Nanobody substitutions against a HicB family antitoxin

The target was a type II toxin-antitoxin system HicB family antitoxin from Alphaproteobacteria.

Target sequence: MSRYVALIDGKAGAYGVVFPGLPGCTAMGTTMDEALANAAEALRDWAEATEESGTKIPAPRPLELLRRDAEVKRALAEGASLATVPLVRETGKPVKANLSIDSGVLAAMDEEARRRNLTRSAFVEMLARTMLTRVA

Starting nanobody, numbered sequentially: QVQLQESGGGLVQAGGSLRLSCAASGYIGSIFGMGWYRQAPGKEREFVAAIDNRGKTFYADSVKGRFTISRDNAKNTVYLQMNSLKPEDTAVYYCAAFLPYSPSAQYWGQGTQVTVSS

Here is the predicted structure of the unmutated complex.
């Protein structure tokens, strides 16, 4: 799974995320966690749009090369932080998976899914997206 | 270089509405979001609302349900519709723009006064 380096900065209420080397791939949020979750969505959407236009998605740039980039250095000097964001490619093709899960955990998952008006499968996918977009 | 031009401020009675506008010009191709901040006398500037280049909207808790931010891409203009105004909303409202490689707001308008009388 490819992980792309992002810059995040801001204060409570307004955080921004940009991806060096990925023009137009940006996100915002009112908390750092929201901004990074939105950045994972933005990265997925950006990648899809880029491929639809016929352009190959650039490989992730090594962090050490990014730290030497003048614009990245400037952002870090101004207080931005670095994060890594996974590119999760959605194909739109659901597949069946068989899982063994502790019965108590599964019951709790099903209760929470019902509270959210989600099927078990939708809830599991939501959890996976949430965990996969967390900062490494 | 980005220039931000605000308009629409004024005096309004509590419960009333105002619509603020902010037109962006100059080197705008790199803006990834625009928004509004406000500053009451003696207080720090606080976030109000923002809209990003994907069209997602963000609001401070104090204004949710009352304020709506929107964007007209053809005019490079964002709007803040302020309904059910309260005296506590009295402030100078600043338009802000966010640029790549510096995720904090980089450009500010001159501000427009909003005064809500009781």
């Amino acid at each position: 799974m490819s992980r792309y380096v992002a810059l995040i900065d801001g204060k409570a209420g307004a955080y921004g995320v940009v991806f060096p080397g990925l023009p137009g791939c940006t996100a915002m949020g009112t908390t750092m966690d929201e901004a990074l979750a939105n950045a994972a969505e933005a990265l997925r959407d950006w990648a899809e749009a880029t491929e639809e236009s016929g352009t190959k998605i650039p490989a992730p740039r090594p962090l050490e090369l990014l730290r030497r980039d003048a614009e990245v250095k400037r952002a870090l000097a101004e207080g931005a932080s670095l994060a890594t964001v996974p590119l999760v490619r959605e194909t739109g093709k659901p597949v069946k998976a068989n899982l063994s899960i502790d019965s108590g955990v599964l019951a709790a998952m099903d209760e929470e899914a019902r509270r959210r008006n989600l099927t078990r499968s939708a809830f599991v996918e939501m959890l996976a997206r949430t965990m996969l977009t967390r900062v490494a | 270089q980005v220039q931000l031009q605000e308009s629409g401020g004024g005096l309004v009675q509590a419960g009333g509405s105002l619509r603020l506008s902010c037109a962006a010009s100059g080197y705008i191709g790199s803006i990834f979001g625009m928004g509004w901040y406000r500053q009451a006398p003696g207080k720090e500037r606080e976030f109000v609302a923002a809209i990003d280049n994907r069209g997602k909207t963000f609001y401070a808790d104090s204004v949710k349900g009352r304020f709506t931010i929107s964007r007209d891409n053809a005019k490079n203009t964002v709007y803040l519709q302020m309904n059910s105004l309260k005296p506590e909303d009295t402030a100078v409202y600043y338009c802000a723009a966010f640029l790549p490689y510096s995720p904090s707001a980089q450009y500010w308008g001159q501000g427009t006064q909003v005064t809500v009388s009781s």

Every structure and binding outcome here was computed, and none was measured.

1. G33V+F58P+Y59V altered CDR1 and CDR2. Binder Phe58 lay against target Met28, Gly29, Thr30 and Glu34, while Gly33 and Tyr59 grazed target Met28 and Thr30, respectively. The calculation strongly disfavored the variant. No reliable pose emerged; proline may have both removed a packing surface and strained the strand.

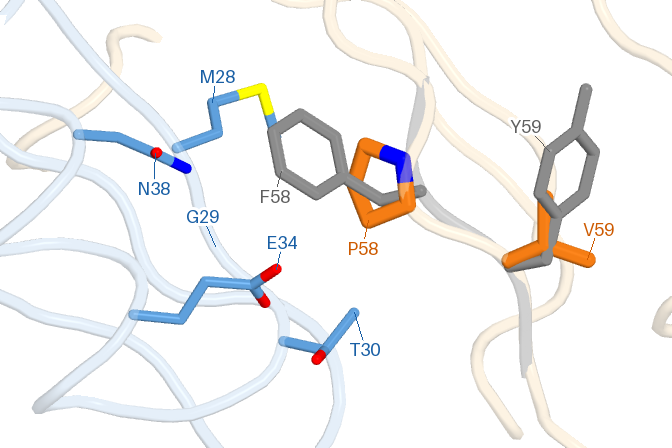
F58P and Y59V overlaid on the parent's pose near target Met28, Thr30 and Glu34, with old side chains gray, new ones orange and target residues blue. In every panel, a dashed line is a polar contact in that particular model; the text follows the consensus of the predictions, so the two can differ.

2. P100M replaced a CDR3 proline that lightly touched target Val18. It was predicted to be highly beneficial and became the parent. Methionine brushed target Val18, Gly24 and Thr26, although binder Asn53 lost its hydrogen bond to Thr26. Longer reach or a freer backbone may have helped, but such light contacts hardly explained the size of the gain.

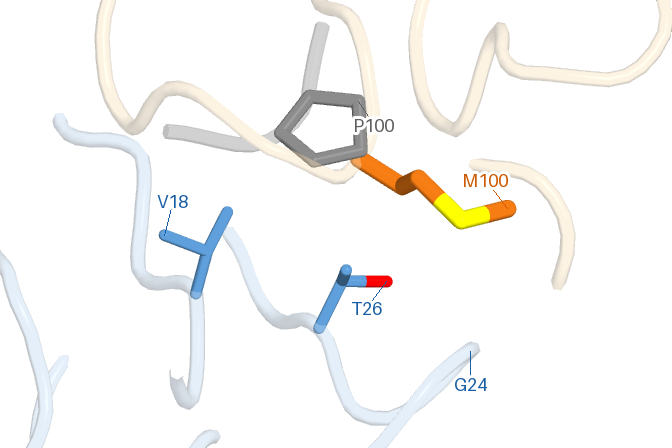
P100M beside target Val18, Gly24 and Thr26.

3. G33I+Y59L+S104Y changed the residues grazing target Met28 and Thr30, along with CDR3 Ser104, which rested on target Asp9. The variant badly underperformed in silico. It could not be placed with confidence, possibly because of added bulk at binder position 33 or 104.

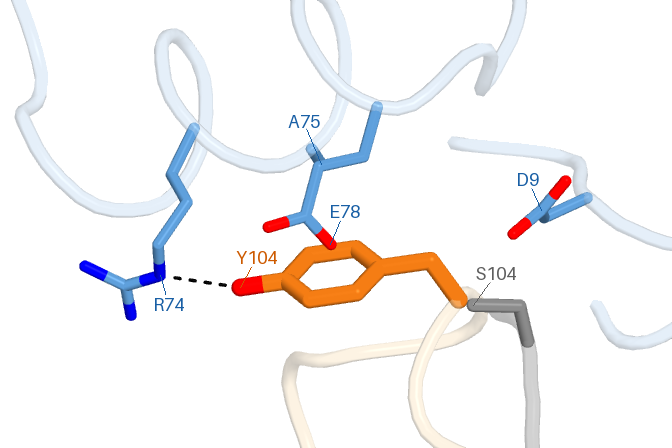
S104Y near target Asp9, Arg74 and Glu78.

4. F32I+Y59F+M100F spanned all three CDRs. Binder Phe32 covered target Val18, Thr26 and Met28, whereas Tyr59 and Met100 made only light contacts. The set was predicted to be very damaging. Binder Phe100 settled against target Val18 and Thr26, but Ile32 kept only Thr26, and binder Pro103 lost its backbone hydrogen bond to target Gly16. The new ring apparently could not offset these losses.

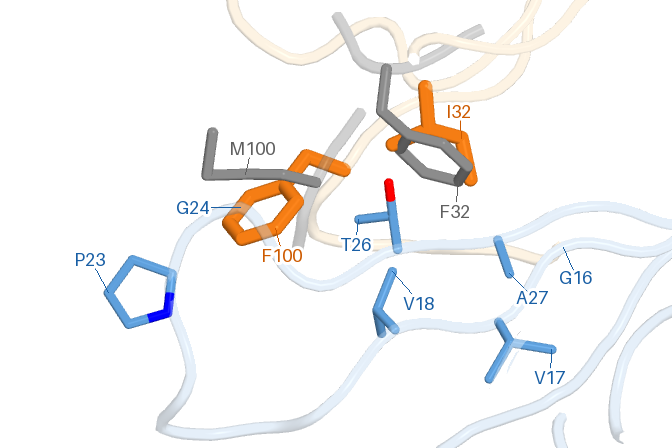
F32I and M100F around target Val18 and Thr26.

5. G33I+F58Y+S104K replaced binder Gly33 beside target Met28, Phe58 over the stretch from Met28 to Thr30 and Glu34, and Ser104 on target Asp9. The variant was predicted to bind much more weakly. Binder Ile33 contacted Met28 and Lys104 formed a salt bridge with Asp9, but Tyr58 reached only target Ala27 and Met28. Binder Phe32 also left Val18 and Met28, suggesting that the new contacts displaced better packing.

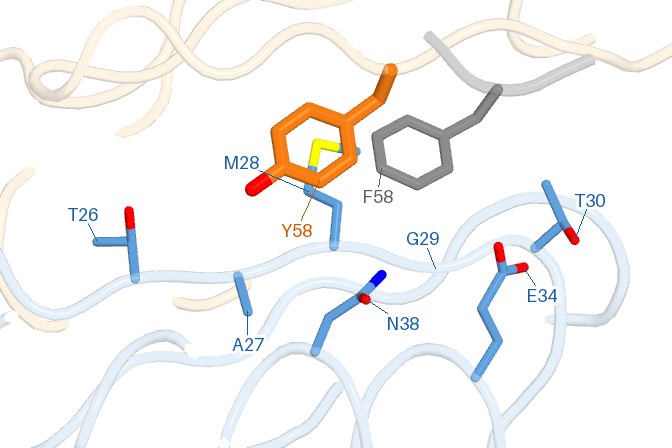
F58Y near target Ala27, Met28, Thr30 and Glu34.

6. R54E+S102D+P103D introduced three acidic side chains. CDR2 Arg54 had paired with target Asp45. In CDR3, Ser102 skimmed target Val18, and Pro103 nestled against target Leu7, Ile8, Asp9, Gly16 and Val18. The combination was predicted to be severely deleterious. There was no dependable pose, plausibly because the acidic target surface repelled the new charges.

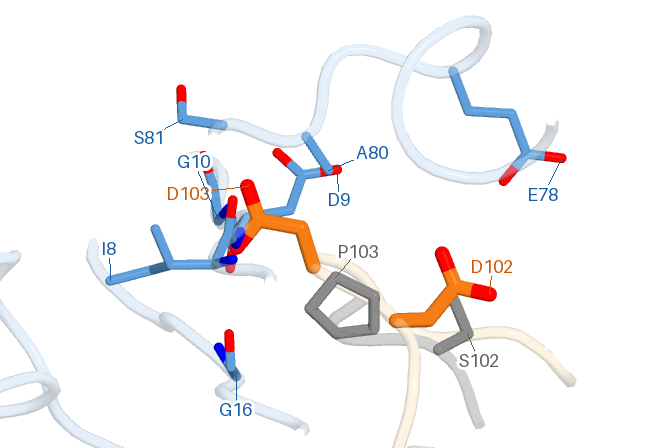
P103D and S102D overlaid on the parent's pose near target Asp9, Gly16 and Glu78.

7. I28T+F98R+M100G changed CDR1 Ile28, which had no stable contact, CDR3 Phe98, which lay on target Met28, and the lightly engaged Met100. The calculation heavily disfavored it. Binder Arg98 formed a salt bridge with target Asp9, but the pose moved and binder Phe32 and Asp52 came off Met28. The ion pair probably could not replace that packing.

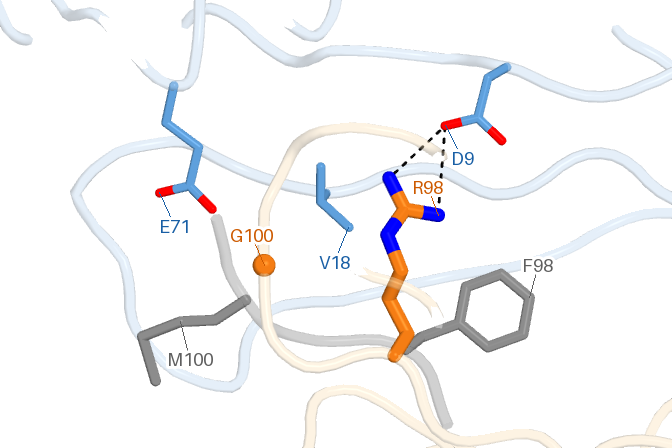
M100G and F98R near target Asp9, Val18 and Glu71, with the parent overlaid on the variant's pose.

8. F98W enlarged the CDR3 ring resting on target Met28. It was predicted to be advantageous and was carried forward. Tryptophan kept that contact and added target Ala14, so the broader indole likely covered more nonpolar surface.

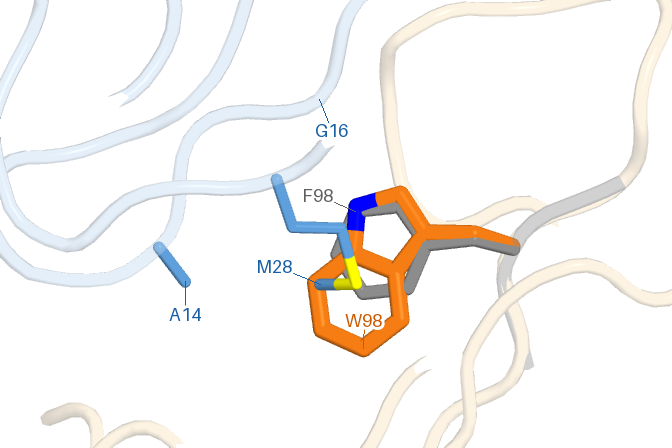
F98W with target Ala14, Gly16 and Met28.

9. F32I+G33S+R54Y replaced the ring over target Val18, Thr26 and Met28, the glycine beside Met28, and the arginine paired with target Asp45. The variant fell far below the parent in silico. Without a trustworthy pose, lost aromatic packing and lost charge pairing both remained possible causes.

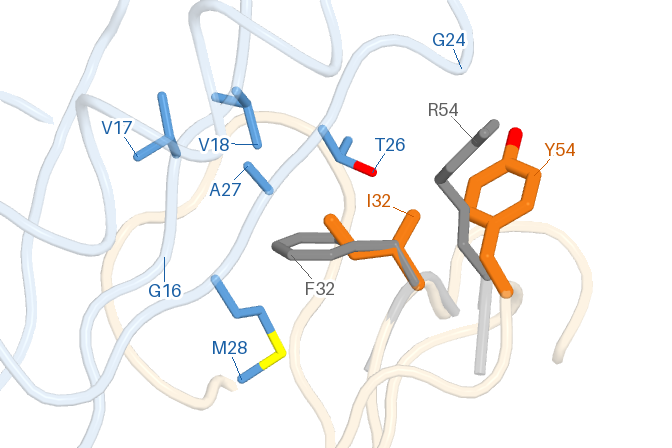
F32I and R54Y overlaid on the parent's pose near target Val18, Thr26 and Met28.

10. L99I+Y101S+A105P lay within CDR3. Binder Leu99 grazed target Val18, Tyr101 leaned on target Glu71, and Ala105 had no persistent contact. Predicted to bind more tightly, the variant became the parent. Ile99 and Ser101 kept their predecessors' contacts, while Pro105 reached target Ala12. Framework Tyr37 also contacted Ala12 and hydrogen-bonded to its backbone. Proline may have steadied CDR3 against this target loop, though its effect was not isolated.

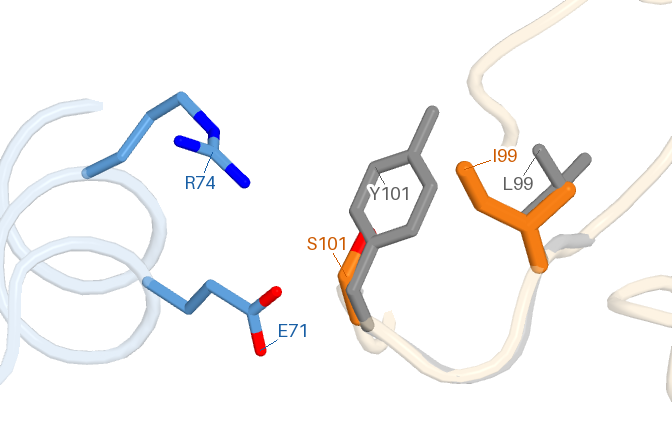
Y101S and L99I with target Glu71 and Arg74.

11. D52Y replaced a CDR2 aspartate that sat against target Met28. This substitution alone was predicted to be highly damaging. No credible pose was found, suggesting that the site had little room for a large ring.

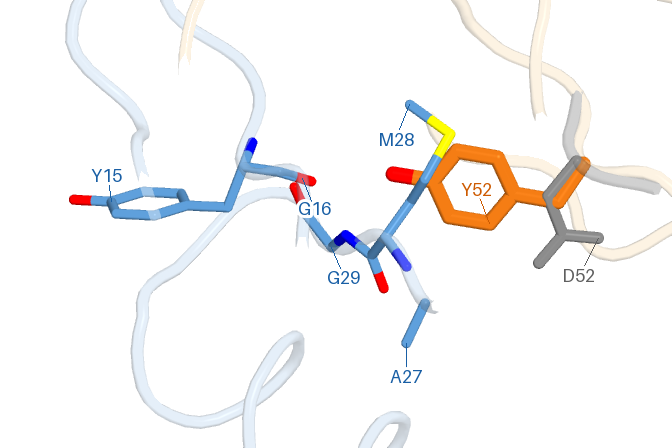
D52Y overlaid on the parent's pose near target Ala27, Met28 and Gly29.

12. I99R+S102G+P103E changed two CDR3 residues that skimmed target Val18, plus Pro103, which fitted against target Leu7 to Asp9 and shared a backbone hydrogen bond with Gly16. The variant was strongly disfavored by the calculation. In a shifted pose, binder Arg99 found no lasting partner, Gly102 and Glu103 made only glancing contacts, and Tyr37 left target Ala12. Exchanging a snug proline for an acid near target Asp9 and Glu78 probably contributed.

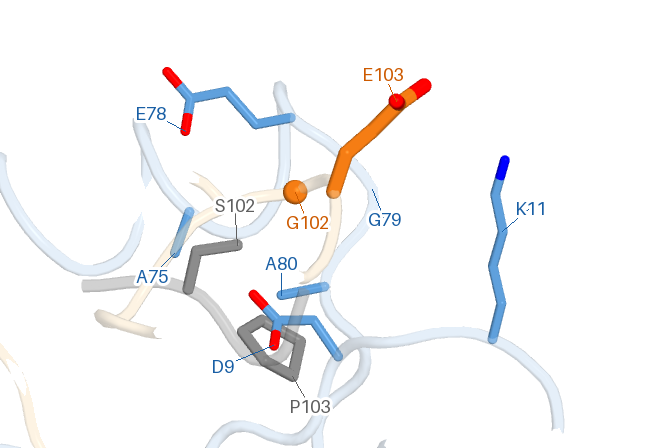
P103E and S102G near target Asp9, Lys11 and Glu78, with the parent overlaid on the variant's pose.

13. D52I+F58I+S101V put branched side chains in place of binder Asp52 and Phe58, both on target Met28, and Ser101, on target Glu71. Much weaker binding was predicted. Binder Ile52 contacted target Ala27 and Met28, and Val101 retained Glu71, but Ile58 merely brushed Met28 and Thr30. Binder Phe32 lost Met28 and Tyr37 lost Ala12, so repacking around the methionine may have unsettled the wider interface.

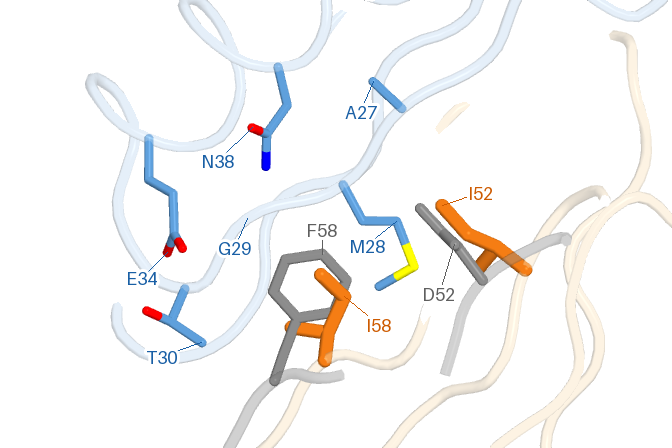
F58I and D52I around target Ala27, Met28 and Thr30.

14. F58L replaced the CDR2 ring spanning target Met28, Gly29, Thr30 and Glu34. It was predicted to be neutral, and the parent was retained. Leucine kept all of these but Glu34, while binder Trp98 lost target Ala14. Suitably shaped nonpolar bulk therefore seemed sufficient at position 58.

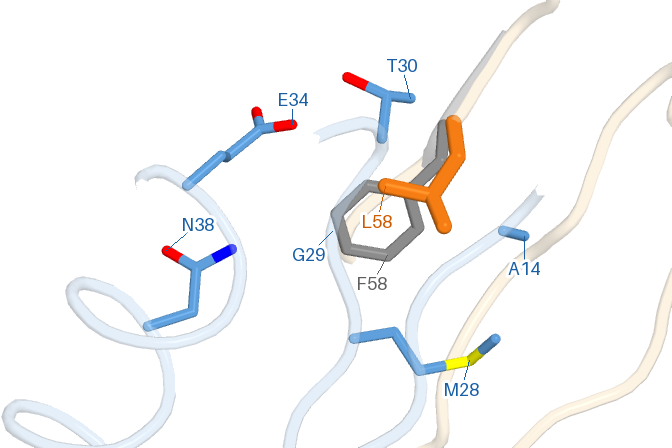
F58L with target Ala14, Met28, Thr30 and Glu34.

15. K56L+S102G+P105I changed CDR2 Lys56, which formed a salt bridge with target Glu41, Ser102, which grazed target Val18 and Glu78, and Pro105, which rested on target Ala12. The variant underperformed by a wide margin in silico. Binder Leu56 and Gly102 had no stable contacts, Ile105 lay on target Asp9 instead, and Tyr37 lost its hydrogen bond. Losing both polar links may have been costly.

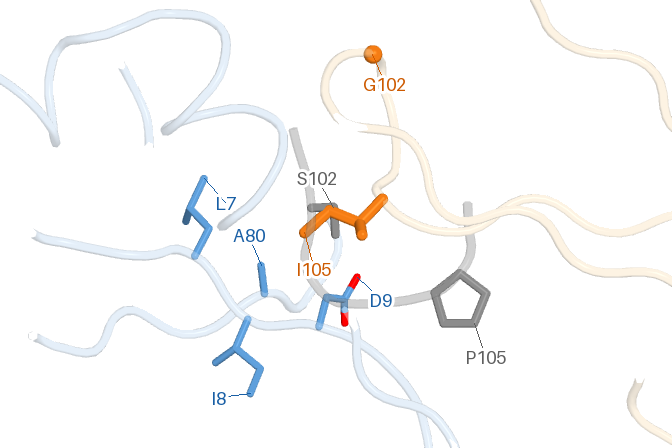
P105I and S102G near target Leu7, Asp9 and Ala80, with the parent overlaid on the variant's pose.

16. R54Y+S102P+P105G replaced binder Arg54, by then hydrogen-bonded to the backbone of target Thr26, together with Ser102 near target Val18 and Glu78, and Pro105 on target Ala12. The set was predicted to be strongly deleterious. It gave no reliable pose; losing the arginine or reshaping CDR3 could have been responsible.

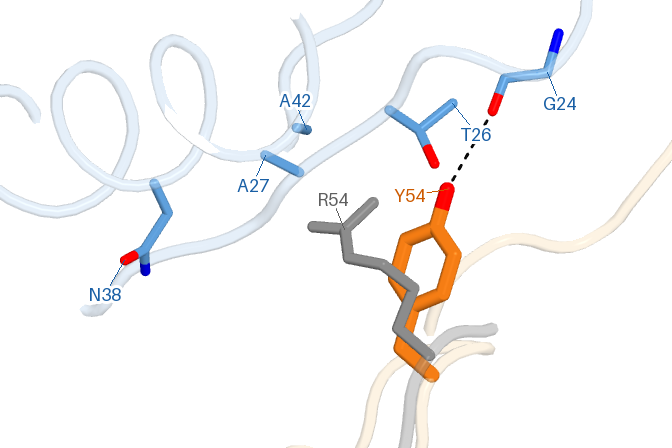
R54Y near target Thr26, Asn38 and Ala42.

The best design was variant 10, carrying F98W+L99I+P100M+Y101S+A105P. It far outperformed the starting nanobody in silico and had a confidently predicted interface.

Final sequence: QVQLQESGGGLVQAGGSLRLSCAASGYIGSIFGMGWYRQAPGKEREFVAAIDNRGKTFYADSVKGRFTISRDNAKNTVYLQMNSLKPEDTAVYYCAAWIMSSPSPQYWGQGTQVTVSS

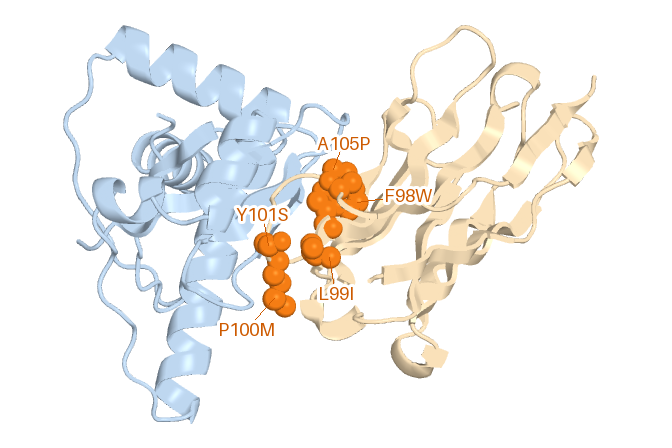
The final complex, with the target pale blue, the binder pale orange and the side chains that differ from the start as orange spheres.

The predictions favored nonpolar packing around target Met28, supplied by binder Phe32, Trp98 and Phe58, with the small Asp52 alongside. Single substitutions supported tryptophan over phenylalanine at 98, methionine over proline at 100, and either phenylalanine or leucine at 58. The preferred design also held binder Pro103 against the target strands at Leu7 to Asp9 and Gly16, and set Tyr37, Phe47 and Pro105 along the target loop from Ala12 to Ala14. Binder Arg54, Lys56 and Gln106 provided polar links to target Thr26, Glu41 and Glu78, respectively.

The clearest substitution to avoid was tyrosine at binder position 52. The predictions also disfavored enlarging Gly33, placing acids at 102 or 103, putting isoleucine at 32, and replacing Arg54, Lys56 or Pro105, though these changes appeared only in combinations. Variants that gained a salt bridge while disturbing the packing on target Met28 were predicted to bind far more weakly.